The target is subunit IIA of a PTS sugar transporter from Alcaligenaceae. Its binding site joins the face of a helix to a neighbouring strand and nearby loops, offering both nonpolar and charged side chains.

Target sequence: MVRVVLVMHQPLGSAFAHCAGHVLGCEPDIVLMDITPADSPEDKVIQLQAILAEAPATLVLTDIFGATPFNIARKAVEATQAQGARAELVTGTNLCMIIKALTGPRDNLQELVELVRASGAKGIVSACCTT

Starting nanobody (VHH): QVQLVETGGGLVQPGGSLKLSCAASGSVISKYLMGWYRQAPGKQRELVATMYGDAPFLSEDSVKGRFTISRDNAKNTVYLQMNSLKPEDTAVYYCNAISHRPRYGEYWGQGTQVTVSS

Residues are numbered sequentially along each chain, without an antibody numbering scheme. Every structure, and every gain, loss or neutral effect, is computed rather than measured.

Initially, binder L33, Y37, L47, Y52 and F57 meet the target helix spanning D43 to E54. In the binder's CDR3, H100 and Y104 lie against the target strand spanning V31 to D34, while R101 and E106 form salt bridges with target D29 and K44, respectively. Each step mutates the incumbent, the best binder so far, and is judged against it.

## Step 1: Positions 52, 100 and 101

As a result of Y52->F/H100->D/R101->L, predicted affinity is lost. F52 keeps the tyrosine's helix contacts, but D100 gives up the histidine's hydrogen bonds to the backbone of target L32, and L101 cannot replace the salt bridge to target D29. These polar losses are plausible causes, though neither is isolated. The starting design remains the incumbent.

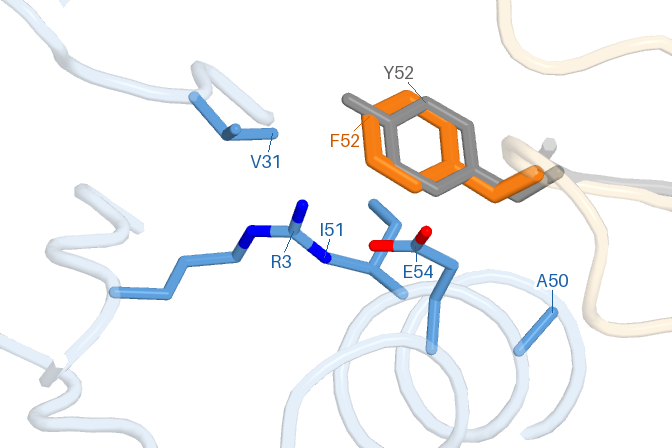
Y52->F near target R3, V31, A50, I51 and E54, with the old side chain gray, the new one orange and target residues blue. Only one of the repeated predictions is pictured each time, with dashes for its possible hydrogen bonds; the text counts only contacts that most of the models share.

## Step 2: Positions 33, 50 and 104

The modelled grip of the L33->Y/T50->V/Y104->R variant loosens sharply, and no reliable pose emerges. In the incumbent, L33 rests on target Q47, T50 grazes the helix, and Y104 hydrogen-bonds to target K44. An arginine near that lysine might be repelled, but this is conjecture.

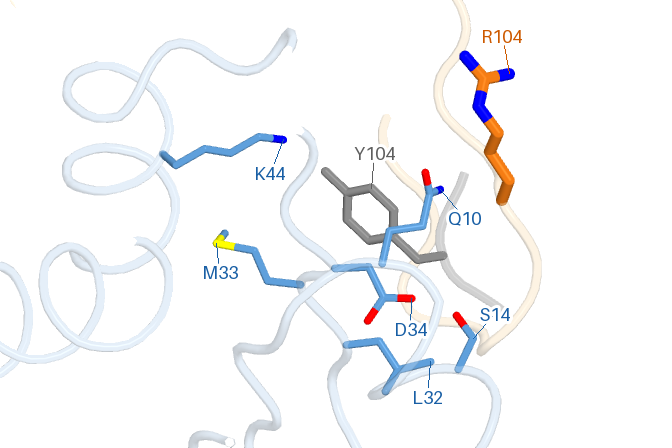
Y104->R with target S14, L32, M33, D34 and K44.

## Step 3: Proline in CDR3

P102->G strengthens predicted binding and is carried forward. The proline only brushes target A17, E27 and L32, and glycine adds just a slight touch on target S14. Binder R101 even loses its hydrogen bond to the backbone of target I30. Contacts do not explain the gain; glycine's backbone freedom may let the loop settle with less strain.

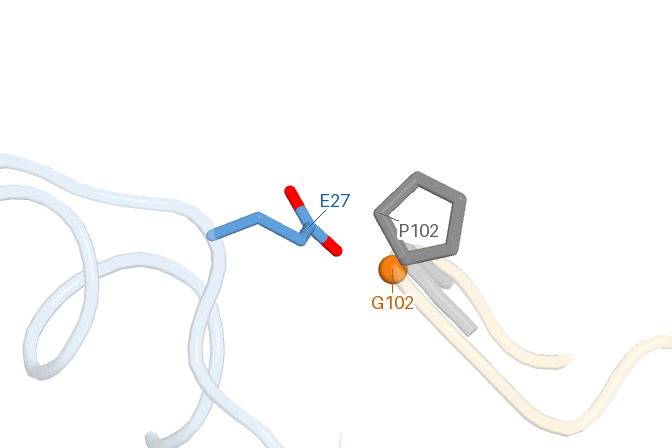
P102->G beside target E27.

## Step 4: Positions 52, 102 and 104

All told, the Y52->V/G102->T/Y104->F variant is predicted to bind far more weakly. It cannot be placed on the target with confidence. It removes a ring from the helix interface, the flexible glycine, and a hydroxyl suited to bonding with target K44, and any of these could matter.

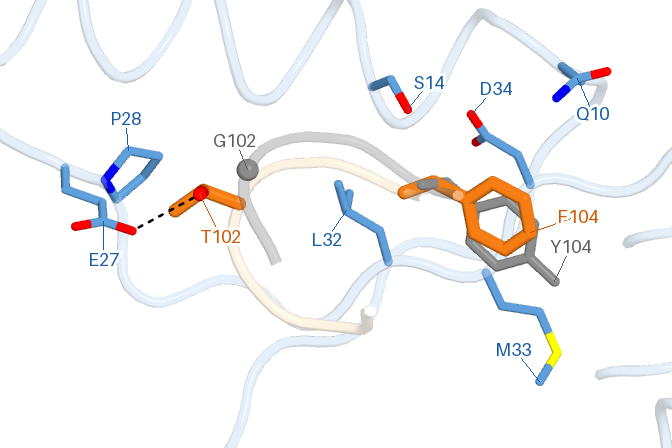
Y104->F and G102->T with target S14, E27, L32, M33 and D34.

## Step 5: Positions 52, 57 and 101

With Y52->H/F57->S/R101->H, much of the computed affinity is lost. The binder adopts a different pose: H52 leaves target A50, I51 and E54 for P11, S57 finds no steady partner, and H101 lies against target D34 in place of the bridge to D29. Making both aromatic helix contacts smaller and more polar may undermine the original orientation.

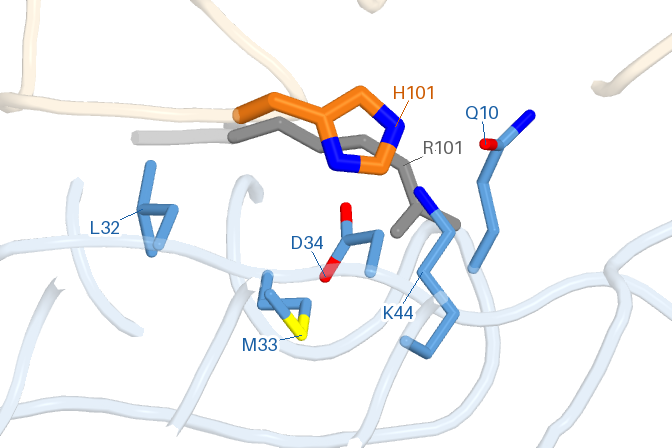
R101->H near target L32, M33 and D34, with the old binder laid onto the new pose.

## Step 6: Positions 57, 101 and 106

The predicted grip of the F57->L/R101->Y/E106->D variant loosens greatly. L57 loses the phenylalanine's contacts with target Q49, A50 and A53. Neutral Y101 forfeits the salt bridge to target D29, and the shorter D106 no longer engages target K44. Losing both charge pairs along with helix packing probably accounts for the decline.

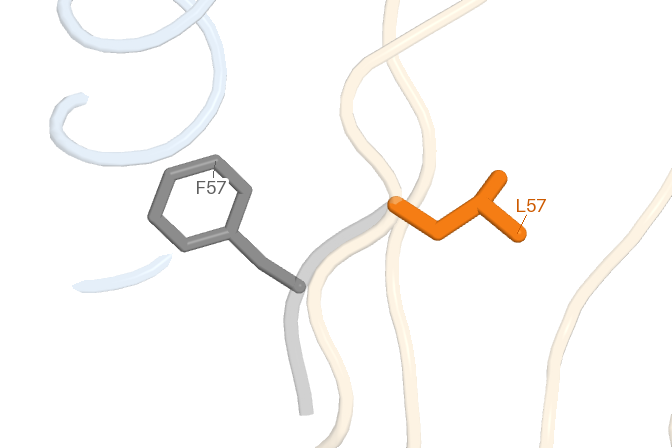
F57->L, with the old binder laid onto the new pose and no target residue close enough to draw.

## Step 7: Positions 52, 98 and 104

Y52->A/I98->F/Y104->I greatly weakens modelled binding. The pose shifts, and F98 reaches target I51 as A52 loses it. I104 still meets target L32 and D34, but lacks the tyrosine's contact with M33 and hydrogen bonds to S14 and K44. New backbone hydrogen bonds elsewhere apparently fail to compensate.

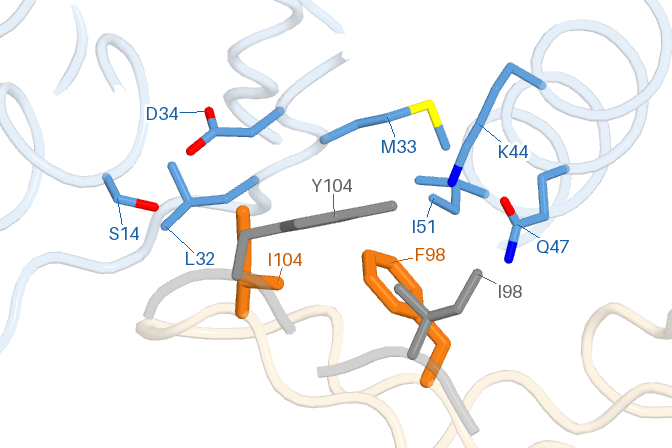
Y104->I and I98->F among target L32, D34, K44, Q47 and I51.

## Step 8: An isomer at position 98

The I98->L variant is expected to bind more weakly. Isoleucine only skims target K44 and Q47, whereas leucine settles against Q47. The closer contact does not explain the loss, and it shows that more packing need not mean a better design.

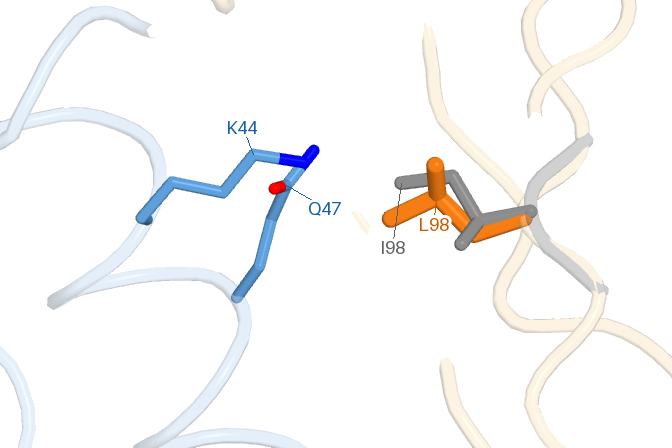
I98->L beside target K44 and Q47.

## Step 9: Positions 33, 57 and 104

As a result of L33->I/F57->L/Y104->F, predicted affinity falls steeply. I33 and L57 both remain against the helix. F104, however, loses the hydrogen bonds to target S14 and K44 and only grazes the strand. The tyrosine hydroxyl may help seat a large ring here, though the other two mutations could share the blame.

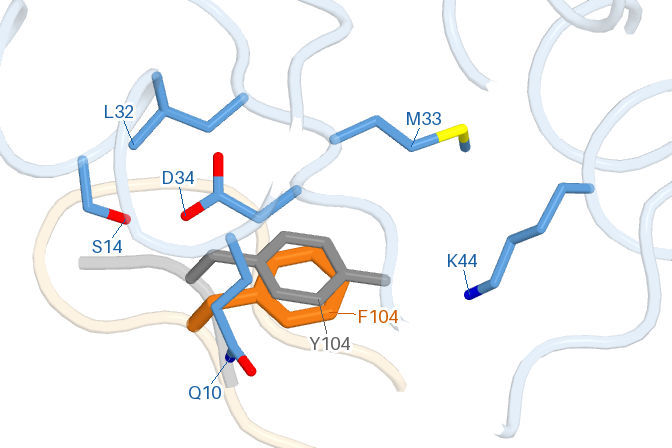
Y104->F with target S14, L32, M33, D34 and K44.

## Step 10: Lysine in CDR1

The computed grip of the K31->Y variant neither tightens nor loosens appreciably. Neither side chain makes lasting contact with the target, which fits a tolerant position outside the interface. The incumbent keeps K31.

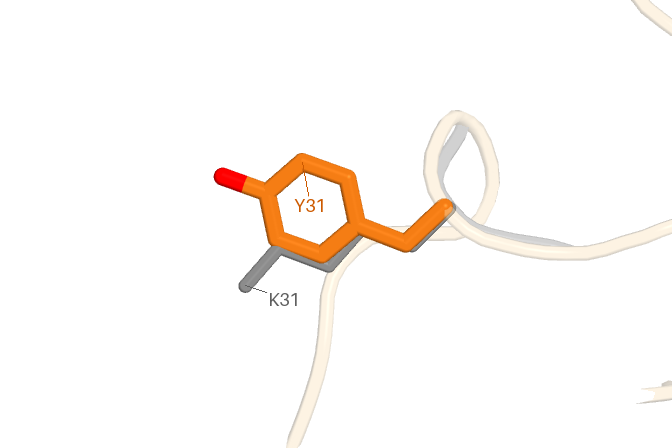
K31->Y, with no target residue near enough to show.

## Step 11: Positions 100, 101 and 104

H100->W/R101->K/Y104->W severely weakens predicted binding. No dependable pose is found, so the new contacts are unknown. The incumbent's H100 and Y104 both lie along the target strand, where two tryptophans may be too bulky to allow backbone pairing with target L32.

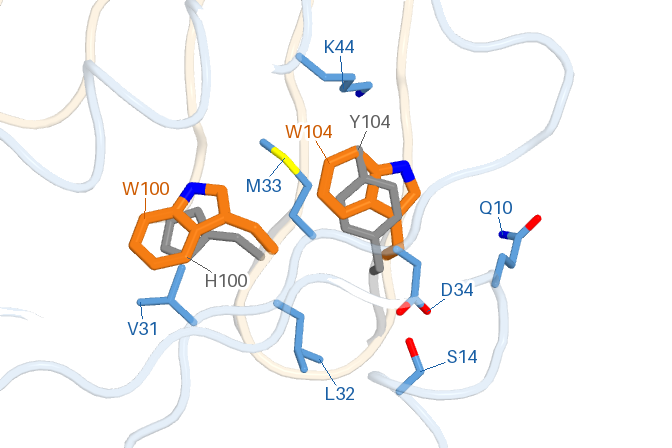
Y104->W and H100->W with target V31, L32, M33, D34 and K44.

## Step 12: Positions 57, 98 and 100

All told, the F57->L/I98->L/H100->T variant is predicted to bind more strongly, and it becomes the incumbent. T100 preserves the backbone hydrogen bond with target L32, and threonine's branched side chain generally suits an extended strand. L57 covers target I46, Q49 and A50, while binder A55 picks up target A53 and binder L33 reaches target I51. L98, like the isoleucine, makes only slight contact.

I98->L alone was unfavorable, and F57->L appeared in two losing combinations. This suggests a benefit from T100 or from the three residues together, without isolating either.

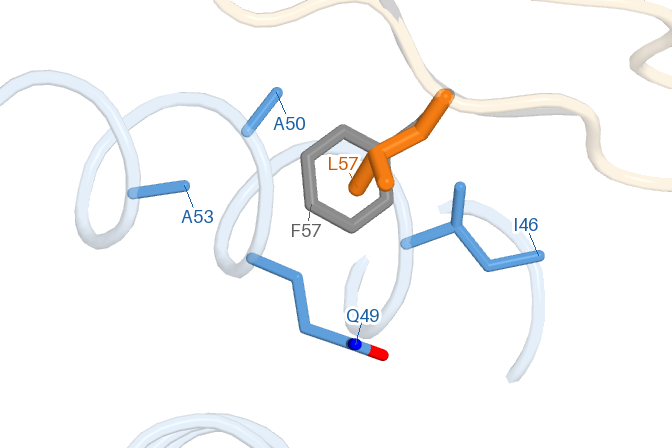
F57->L against target I46, Q49, A50 and A53.

## Step 13: Positions 55, 96 and 104

With A55->V/N96->S/Y104->S, computed affinity is essentially neither gained nor lost. S104 retains the backbone hydrogen bond to target S14 and contact with D34, but gives up L32, M33 and K44. V55 adds packing against target A50, perhaps offsetting this, and S96 loses only a faint contact. Tyrosine at 104 thus appears replaceable in this setting, although the incumbent stays.

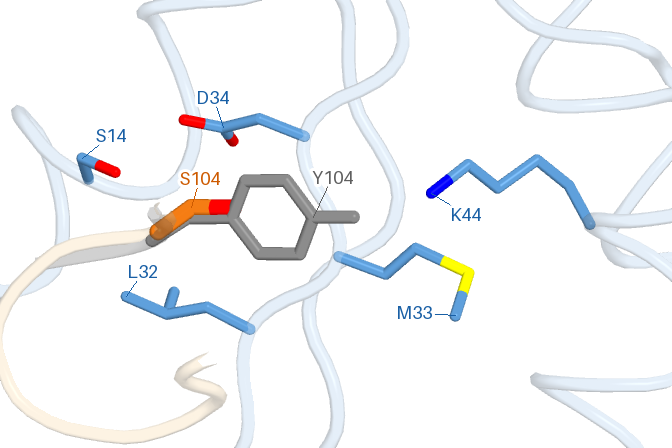
Y104->S with target S14, L32, M33, D34 and K44.

## Step 14: Positions 30, 56 and 99

The modelled grip of the S30->N/P56->A/S99->L variant tightens, and all three mutations are kept. None of these positions steadily touches the target before or after. Elsewhere, binder A55 gains contact with target A50, and binder E106 no longer sits close to the like charge of target D39. The benefit may therefore be indirect, through loop shape.

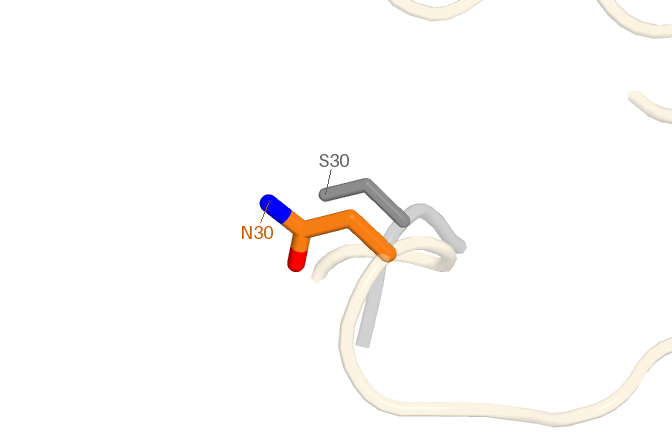
S30->N, with no target residue within drawing range.

## Step 15: Positions 53, 59 and 100

G53->H/S59->L/T100->M weakens predicted binding substantially. Each new side chain touches more than its predecessor: H53 hydrogen-bonds to target E54, L59 rests on target I46, and M100 extends to target M33 and I51. Yet binder T50 loses its packing with target I46 and Q47, and binder A55 with target A50. The added bulk may prop the surfaces apart.

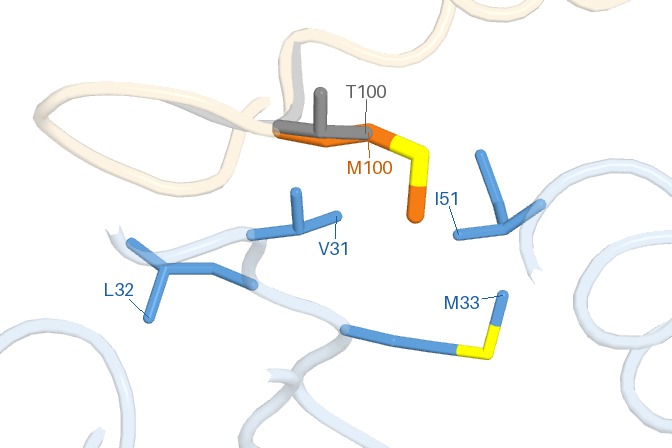
T100->M among target V31, L32, M33 and I51.

## Step 16: Positions 53, 55 and 104

On balance, the G53->Q/A55->F/Y104->E variant is expected to bind more weakly. Q53 leans on target E54, and F55 meets the same partners as alanine. E104 trades the tyrosine's hydrogen bonds for ones to target Q10 and the D34 backbone, but brings a negative charge near the D34 carboxylate. That repulsion may outweigh the new bonds.

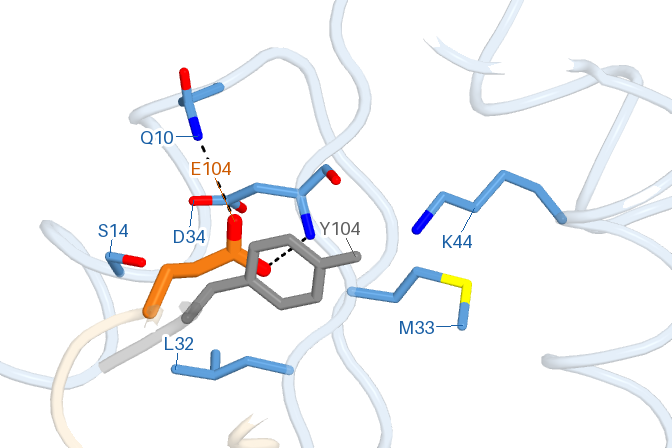
Y104->E with target Q10, S14, D34 and K44.

## Step 17: The hydroxyl at position 52

As a result of Y52->F, predicted affinity stays about the same, and the incumbent keeps Y52. Both rings cover target A50, I51 and E54, so the hydroxyl appears dispensable. This also points toward the CDR3 mutations as the source of the loss in step 1, although the background differs.

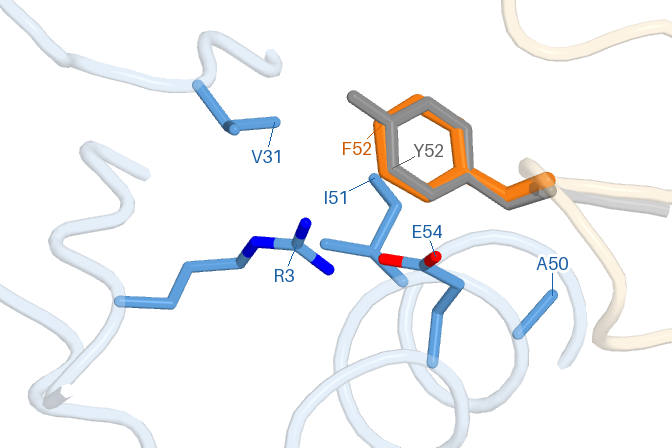
Y52->F near target R3, V31, A50, I51 and E54.

## What the target asks of a binder

The best design is the incumbent from step 14, carrying S30->N/P56->A/F57->L/I98->L/S99->L/H100->T/P102->G. It is predicted to bind far better than the starting nanobody, with a confidently modelled interface.

Final sequence: QVQLVETGGGLVQPGGSLKLSCAASGSVINKYLMGWYRQAPGKQRELVATMYGDAALLSEDSVKGRFTISRDNAKNTVYLQMNSLKPEDTAVYYCNALLTRGRYGEYWGQGTQVTVSS

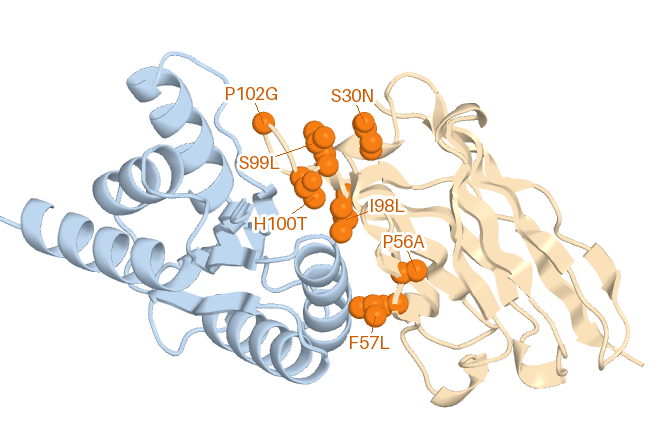
The whole final complex, with the target pale blue, the binder pale orange and side chains that differ from the start as orange spheres.

Against the target helix, the predictions favor a largely nonpolar surface built from binder L33, L47, T50, A55 and L57, with a hydrogen bond from Y37 to target Q47. Binder position 52 is served about equally by tyrosine and phenylalanine.

Along the strand, they favor a compact residue such as threonine at binder position 100, with its backbone paired to target L32, followed by arginine at 101 for target D29 and glycine at 102. Binder Y104 combines strand packing with hydrogen bonds to target S14 and K44. Serine, which keeps the S14 bond, is tolerated there in one combination.

The predictions disfavor combinations that break the salt bridges, place an acid beside target D34, or add bulk at binder positions 53 and 100, although these mutations are never tested singly. Extra contacts alone are a poor guide on this surface, and loop residues that scarcely touch the target also deserve attention.